# Interface changes in a nanobody designed against a DUF1127 protein

The target is a DUF1127 domain-containing protein from Rhodobacterales.

Target sequence: MAYYTQSHVASSSLIERALATTAQFLDKAAQRYAKHRVYRETYNELAALGDRDLNDLGLSRAMIRGLALEAAEKFAET

Starting nanobody (VHH), numbered sequentially along the chain: QVQLVESGGGLVQAGGSLRLSCAASRRTGYILFMAWFRQAPGKEREFVAKILSVSGTTTYGDSVKGRFTISRDKGKNTVYLQMDSLKPEDTAVYYCAALVILEIGGRIRLKAYWGQGTQVTVSS

Predicted starting complex, target first:
Amino acid sequence: MAYYTQSHVASSSLIERALATTAQFLDKAAQRYAKHRVYRETYNELAALGDRDLNDLGLSRAMIRGLALEAAEKFAET
Amino acid sequence: QVQLVESGGGLVQAGGSLRLSCAASRRTGYILFMAWFRQAPGKEREFVAKILSVSGTTTYGDSVKGRFTISRDKGKNTVYLQMDSLKPEDTAVYYCAALVILEIGGRIRLKAYWGQGTQVTVSS
Repeated sequence: MAYYTQSHVASSSLIERALATTAQFLDKAAQRYAKHRVYRETYNELAALGDRDLNDLGLSRAMIRGLALEAAEKFAET
Repeated sequence: QVQLVESGGGLVQAGGSLRLSCAASRRTGYILFMAWFRQAPGKEREFVAKILSVSGTTTYGDSVKGRFTISRDKGKNTVYLQMDSLKPEDTAVYYCAALVILEIGGRIRLKAYWGQGTQVTVSS
């Protein structure tokens, strides 16, 4: 009875904690990859614009990296 | 698609103040920043101010620095432009704009959306 009770609680709790930790790790890794993809693609989209097109959006080339970082953070929130 | 609705324009005496509002009424995609532009008759459209959606970082055009302030509602896609110490040269149609990041076919695309504009007239 005590071994049985202790075994059920400990075994269930350990398995649940291990699964939760693994899921959290994989989720964080997927988020980091997604953020990097969003950053790179947004940067490339902005960098491909001509200077006139950037100016029409109120942007300079110096702002592209900061905007791409902002975009990466925005997507991580979703 | 994002719809932008401006309000707050009007006629004001030089030295006066106005506050413009712009609400994004549809939230497809992710708004990267919202901005104000203006266009006076016979002139090209001019950047006024922008605010980044996540960081809240603001940027101003040189002609309005120190007089105009862009801000936003907490947790909403509504921005404001507080215009102080207005001058006759500030007379223009003021446009709200949003730069939206979209995912189409697995690729990131950027799309600009524009409001219809609101007239600001500053009399001397």

All structures and binding effects here are computed, and none has been tested by experiment.

## Contacts across the three CDR loops

Once L32F/S55R/L110T is introduced, the nanobody is predicted to become a far weaker binder. In the starting design, binder L32 lies against target L67, E70 and A71, binder S55 hydrogen-bonds to target E70, and binder L110 rests on target T42, E45 and L46. The variant has no reliable pose, and the loss cannot be assigned to any one change.

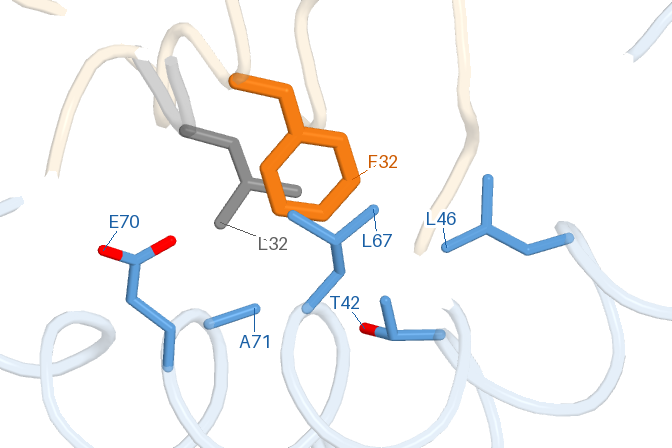
Binder L32F, with the old side chain in gray, the new one in orange, and target residues including L67, E70 and A71 in blue. The close-ups each come from a single predicted structure, whose polar contacts are dashed; the text goes by what most predictions agree on, which may be fewer bonds.

The Y30L/L110N variant is dropped, with much poorer predicted binding than the starting design. It replaces the ring that covers target K74, F75 and T78, and puts a polar amide where leucine meets target T42, E45 and L46. Asparagine may suit that partly nonpolar patch poorly, but its effect is not isolated and the pose is uncertain.

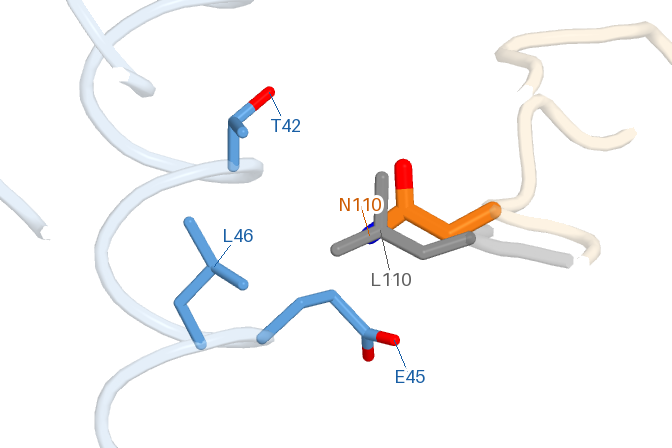
Binder L110N, laid onto the earlier design's pose, with target T42, E45 and L46.

For Y30F/I108R, the computed effect on binding is strongly unfavorable. Y30F removes only a hydroxyl, whereas I108R puts a long, charged side chain where isoleucine contacts target V38, E41 and F75. Arginine could in principle pair with that glutamate, but no dependable pose emerges to support this.

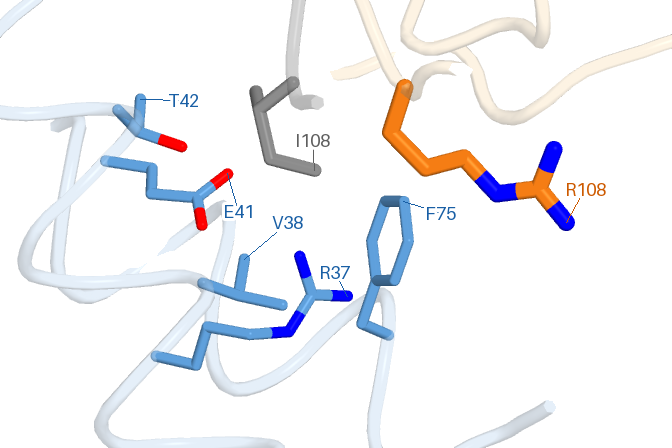
Binder I108R, superimposed on the earlier design's pose, with target R37, V38, E41, T42 and F75.

With S55A alone, the nanobody becomes a weaker predicted binder than the starting design. Binder S55 in CDR2 makes two hydrogen bonds with target E70, one involving backbone. Alanine lacks the hydroxyl, so a lost side-chain bond is a likely cause, although the variant cannot be placed with confidence.

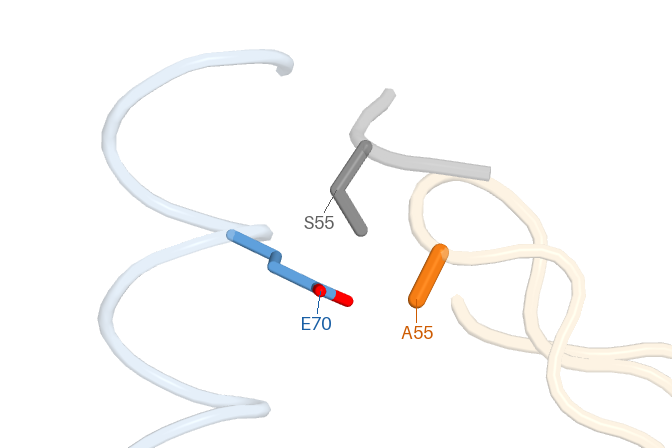
Binder S55A beside target E70.

The Y30A variant is kept: it is predicted to bind better and becomes the running best. The tyrosine in CDR1 spans target K74, F75 and T78, while alanine touches only K74. Elsewhere, binder V54 gains a contact with target E73. The ring therefore seems dispensable, and removing it may let CDR2 settle more closely against this helix.

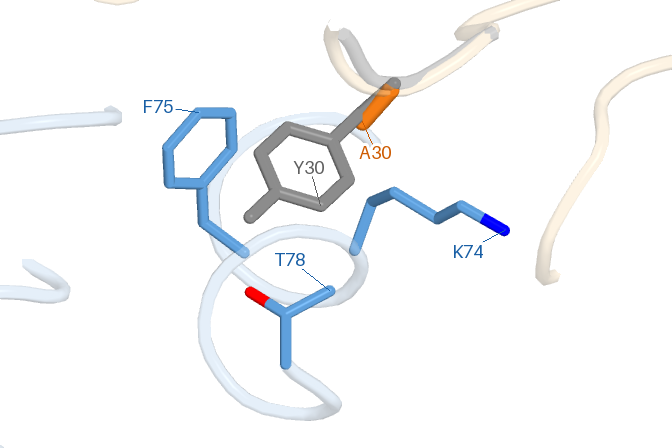
Binder Y30A with target K74, F75 and T78.

Once V54I/I101Y/I108P is added to the Y30A design, modeled binding becomes far weaker. Beforehand, binder V54 meets target E70, E73 and K74, binder I101 meets target A71, and binder I108 forms a backbone hydrogen bond with target E41. Two changes add bulk, and proline removes a backbone NH. Any of these could explain why no convincing pose is found.

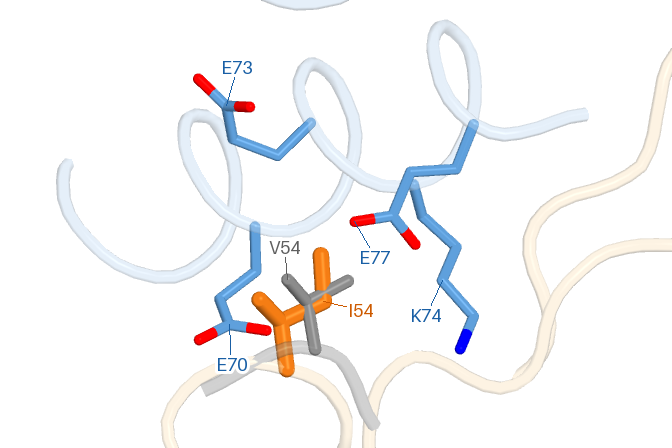
Binder V54I with target E70, E73, K74 and E77.

The F33M/L52H/L110W variant is discarded, as it is expected to bind much worse than the running best. It alters three packing sites: binder F33 on target L59 and L67, binder L52 on target E70, and binder L110 on target T42, E45 and L46. Tryptophan may be too large for its site, but the new contacts are unresolved and the changes cannot be separated.

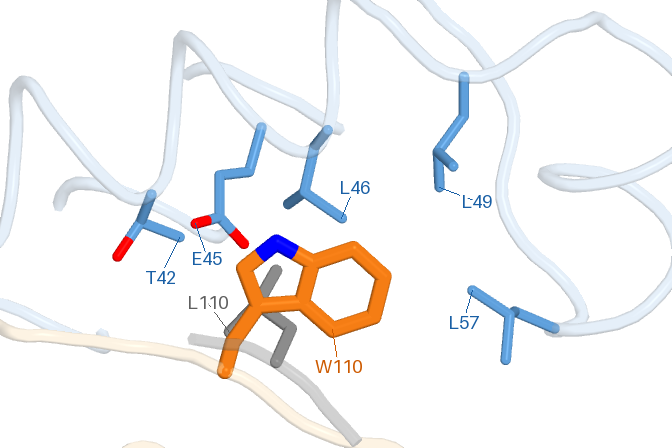
Binder L110W with target T42, E45, L46, L49 and L57.

## CDR2 and the surface from target L59 to K74

I31S/L52Y is predicted to be highly unfavorable for binding. In the running best, binder I31 only grazes target K74, while binder L52 lies against target E70. A larger ring might crowd the neighboring CDR2 hydrogen bonds, or serine might loosen CDR1. Without a trustworthy pose, both remain conjecture.

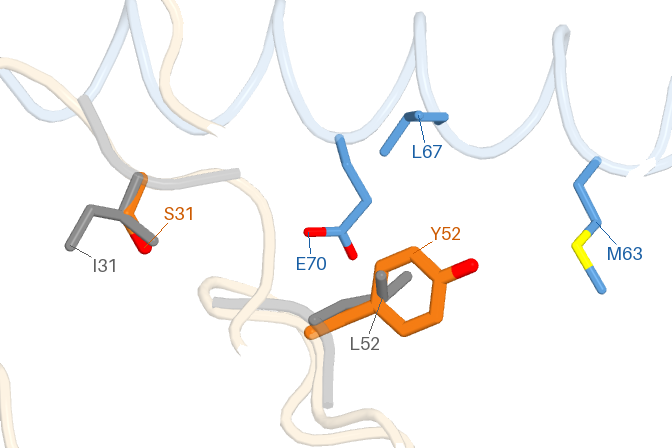
Binder I31S/L52Y with target M63, L67 and E70.

Once K50S is introduced, predicted binding becomes far weaker and the pose is no longer well defined. Binder K50 reaches target L59 in the loop between helices. Lysine offers a long hydrocarbon stem as well as a charge, and serine is probably too short to replace that contact.

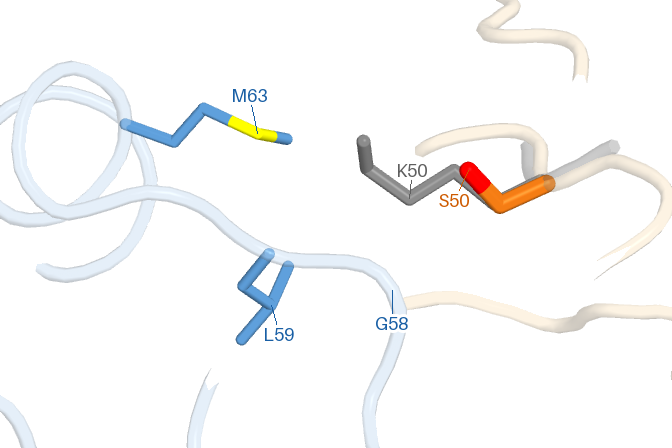
Binder K50S with target G58, L59 and M63.

The L52R/V54A variant is set aside, with much worse computed binding. Both original residues contact target E70, and the valine also covers target E73 and K74. Alanine offers less packing surface, and placing a positive charge near the glutamate is not enough to give the pair a reliable pose.

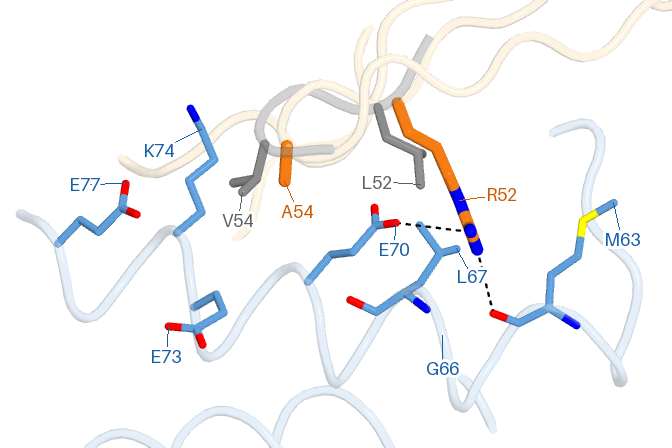
Binder L52R/V54A with target residues including L67, E70, E73 and K74.

## Contacts along the two target helices

For I108N, the modeled effect is strongly unfavorable. Asparagine keeps the backbone hydrogen bond with target E41 and adds a second bond to it, but gives up the packing against target V38 and E41. The salt bridge from binder E103 to target R37 also disappears, while binder K50 gains a hydrogen bond to the backbone of target G58. The new polar contacts apparently cannot offset the lost packing and charge pair.

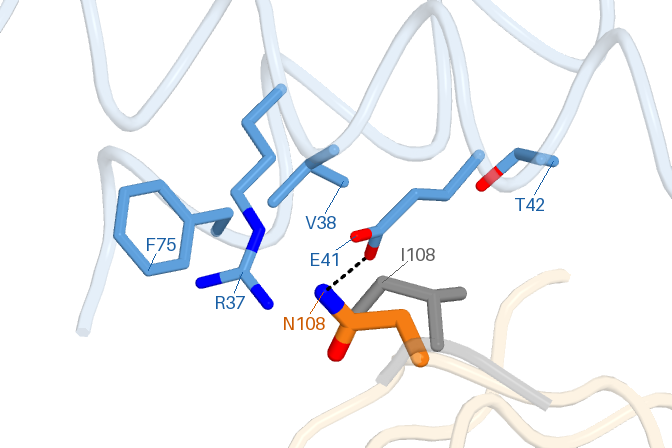
Binder I108N with target R37, V38, E41, T42 and F75.

With A30E/K111Y, the nanobody is predicted to bind about as well as before, so the Y30A design remains the running best. Binder E30 still touches target K74 and now forms a salt bridge with it. Binder position 111 has no persistent target contact before or after. An exposed salt bridge may be worth little in competition with water, or the two changes may cancel.

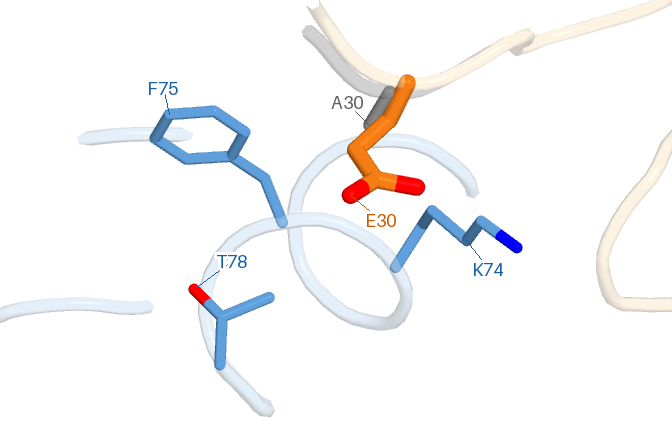
Binder A30E with target K74, F75 and T78.

The S53G variant is dropped, since its predicted binding is worse. Binder S53 makes a backbone hydrogen bond with target E70, whereas glycine only brushes target E70 and K74. Glycine has the same backbone bonding groups, so the loss suggests that serine helps hold CDR2 in the shape this bond needs.

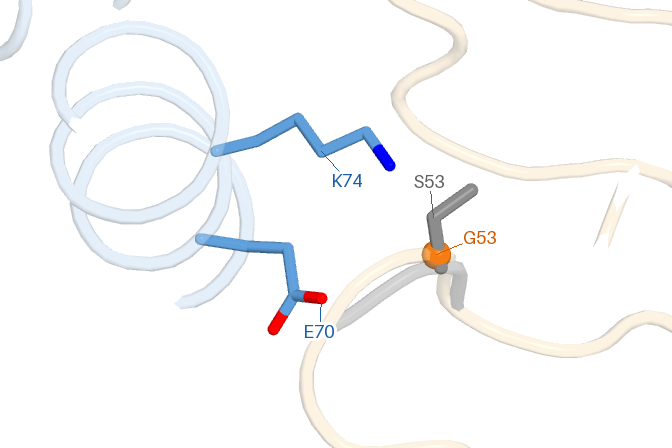
Binder S53G with target E70 and K74.

T58E/I101L/I108V is computed to be favorable, and all three changes join Y30A in the running best. Binder V108 keeps the packing on target V38 and E41 and the backbone bond with E41, and adds a contact with target T42. Binder L101 still meets target A71, while binder position 58 has no lasting contact as either residue. Elsewhere, binder L32 trades target E70 for K74, and binder K50 gains a hydrogen bond to the backbone of target G58.

Unlike asparagine, valine preserves a branched, nonpolar side chain at binder position 108, which may help, although no single change can be credited. The K50 bond also appears with I108N, so it does not ensure an improvement.

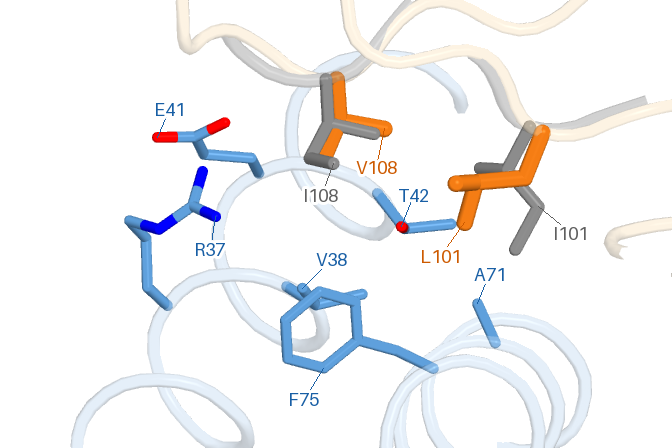
Binder I101L/I108V with target residues including V38, E41, T42 and A71.

## The loop periphery and neighboring contacts

Once T57I/L102G is added, the nanobody becomes a tighter predicted binder, and this variant is the new running best. Neither position holds a steady contact with the target before or after, so the contacts do not explain the gain. An indirect effect on the shape of CDR2 or CDR3 is possible.

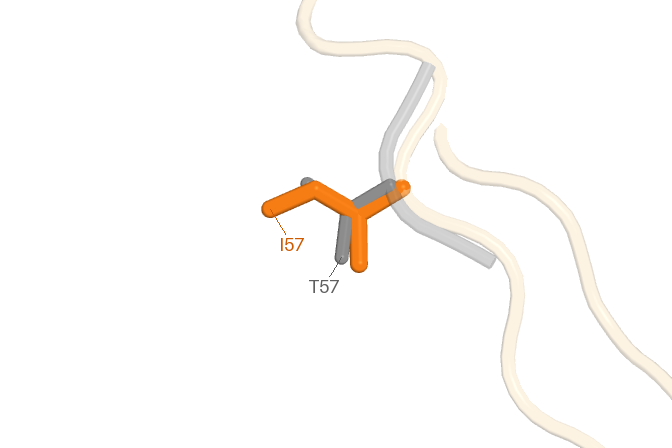
Binder T57I, with no target residue close enough to be drawn.

The F33L/G106W variant is not retained, as it is expected to bind far worse and cannot be reliably positioned. In the running best, binder F33 covers target L59 and L67, and binder G106 makes a backbone hydrogen bond with target R37. Leucine may fill the hydrophobic site less fully, and tryptophan may disfavor a backbone shape that glycine allows.

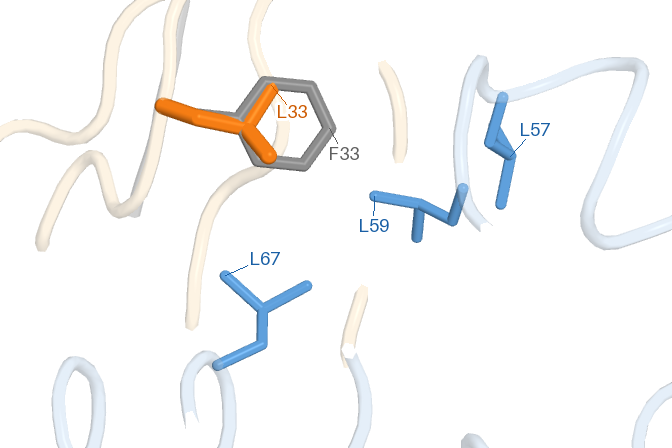
Binder F33L with target L57, L59 and L67.

For L52F/L101F/E103W, the predicted effect is strongly unfavorable. Rings replace binder L52, next to target E70, and binder L101, which now touches target V38 and A71. E103W also removes the charge that pairs with target R37. Crowding and the missing salt bridge are both plausible causes, but the pose is too uncertain to distinguish them.

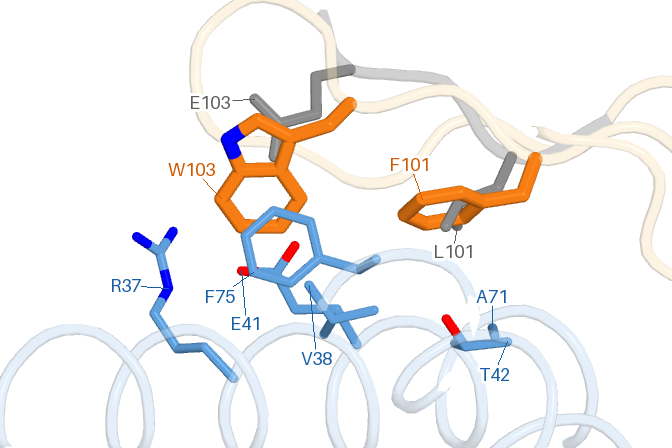
Binder L101F/E103W with target residues including R37, V38, A71 and F75.

## The whole interface

The best design overall carries Y30A/T57I/T58E/I101L/L102G/I108V. It is predicted to bind far better than the starting nanobody, with moderate confidence in the modeled interface.

Final sequence: QVQLVESGGGLVQAGGSLRLSCAASRRTGAILFMAWFRQAPGKEREFVAKILSVSGIETYGDSVKGRFTISRDKGKNTVYLQMDSLKPEDTAVYYCAALVLGEIGGRVRLKAYWGQGTQVTVSS

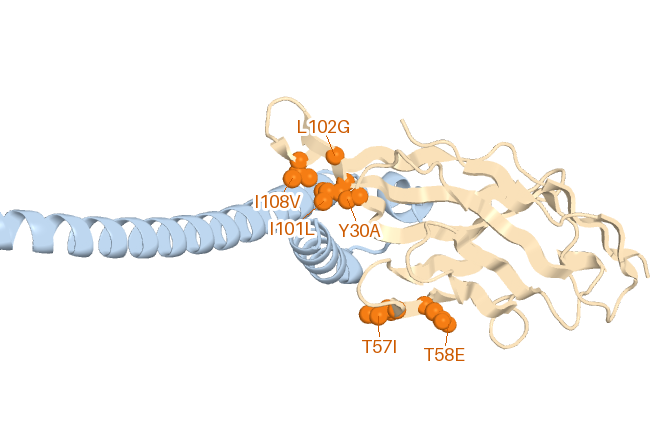
The final complex, with the target in pale blue, the binder in pale orange, and side chains that differ from the start as orange spheres.

On the target helix spanning R37 to L46, the predictions favor compact aliphatic side chains flanked by complementary charges. Binder V108 and L110 cover target V38, E41, T42, E45 and L46, while binder E103 and R109 pair with target R37 and E45, respectively. Binder L101 links the two helices through target V38 and A71.

Around the target's G58–L59 loop and L67, the favored design uses hydrophobic or long side chains: binder L32, F33 and K50, together with framework F37 and F47, which no variant tests. At target E70, the predictions favor serines at binder positions 53 and 55 for hydrogen bonding, with L52 and V54 packed alongside. Near target K74, alanine is preferred to tyrosine at binder position 30.

Single changes argue against shortening binder K50, removing either of those serine side chains, or exchanging nonpolar packing at binder position 108 for a polar contact. Aromatic or charged replacements at binder position 52, rings at 101, and substitutions of F33 or L110 also accompany large predicted losses, although that evidence comes only from combined changes.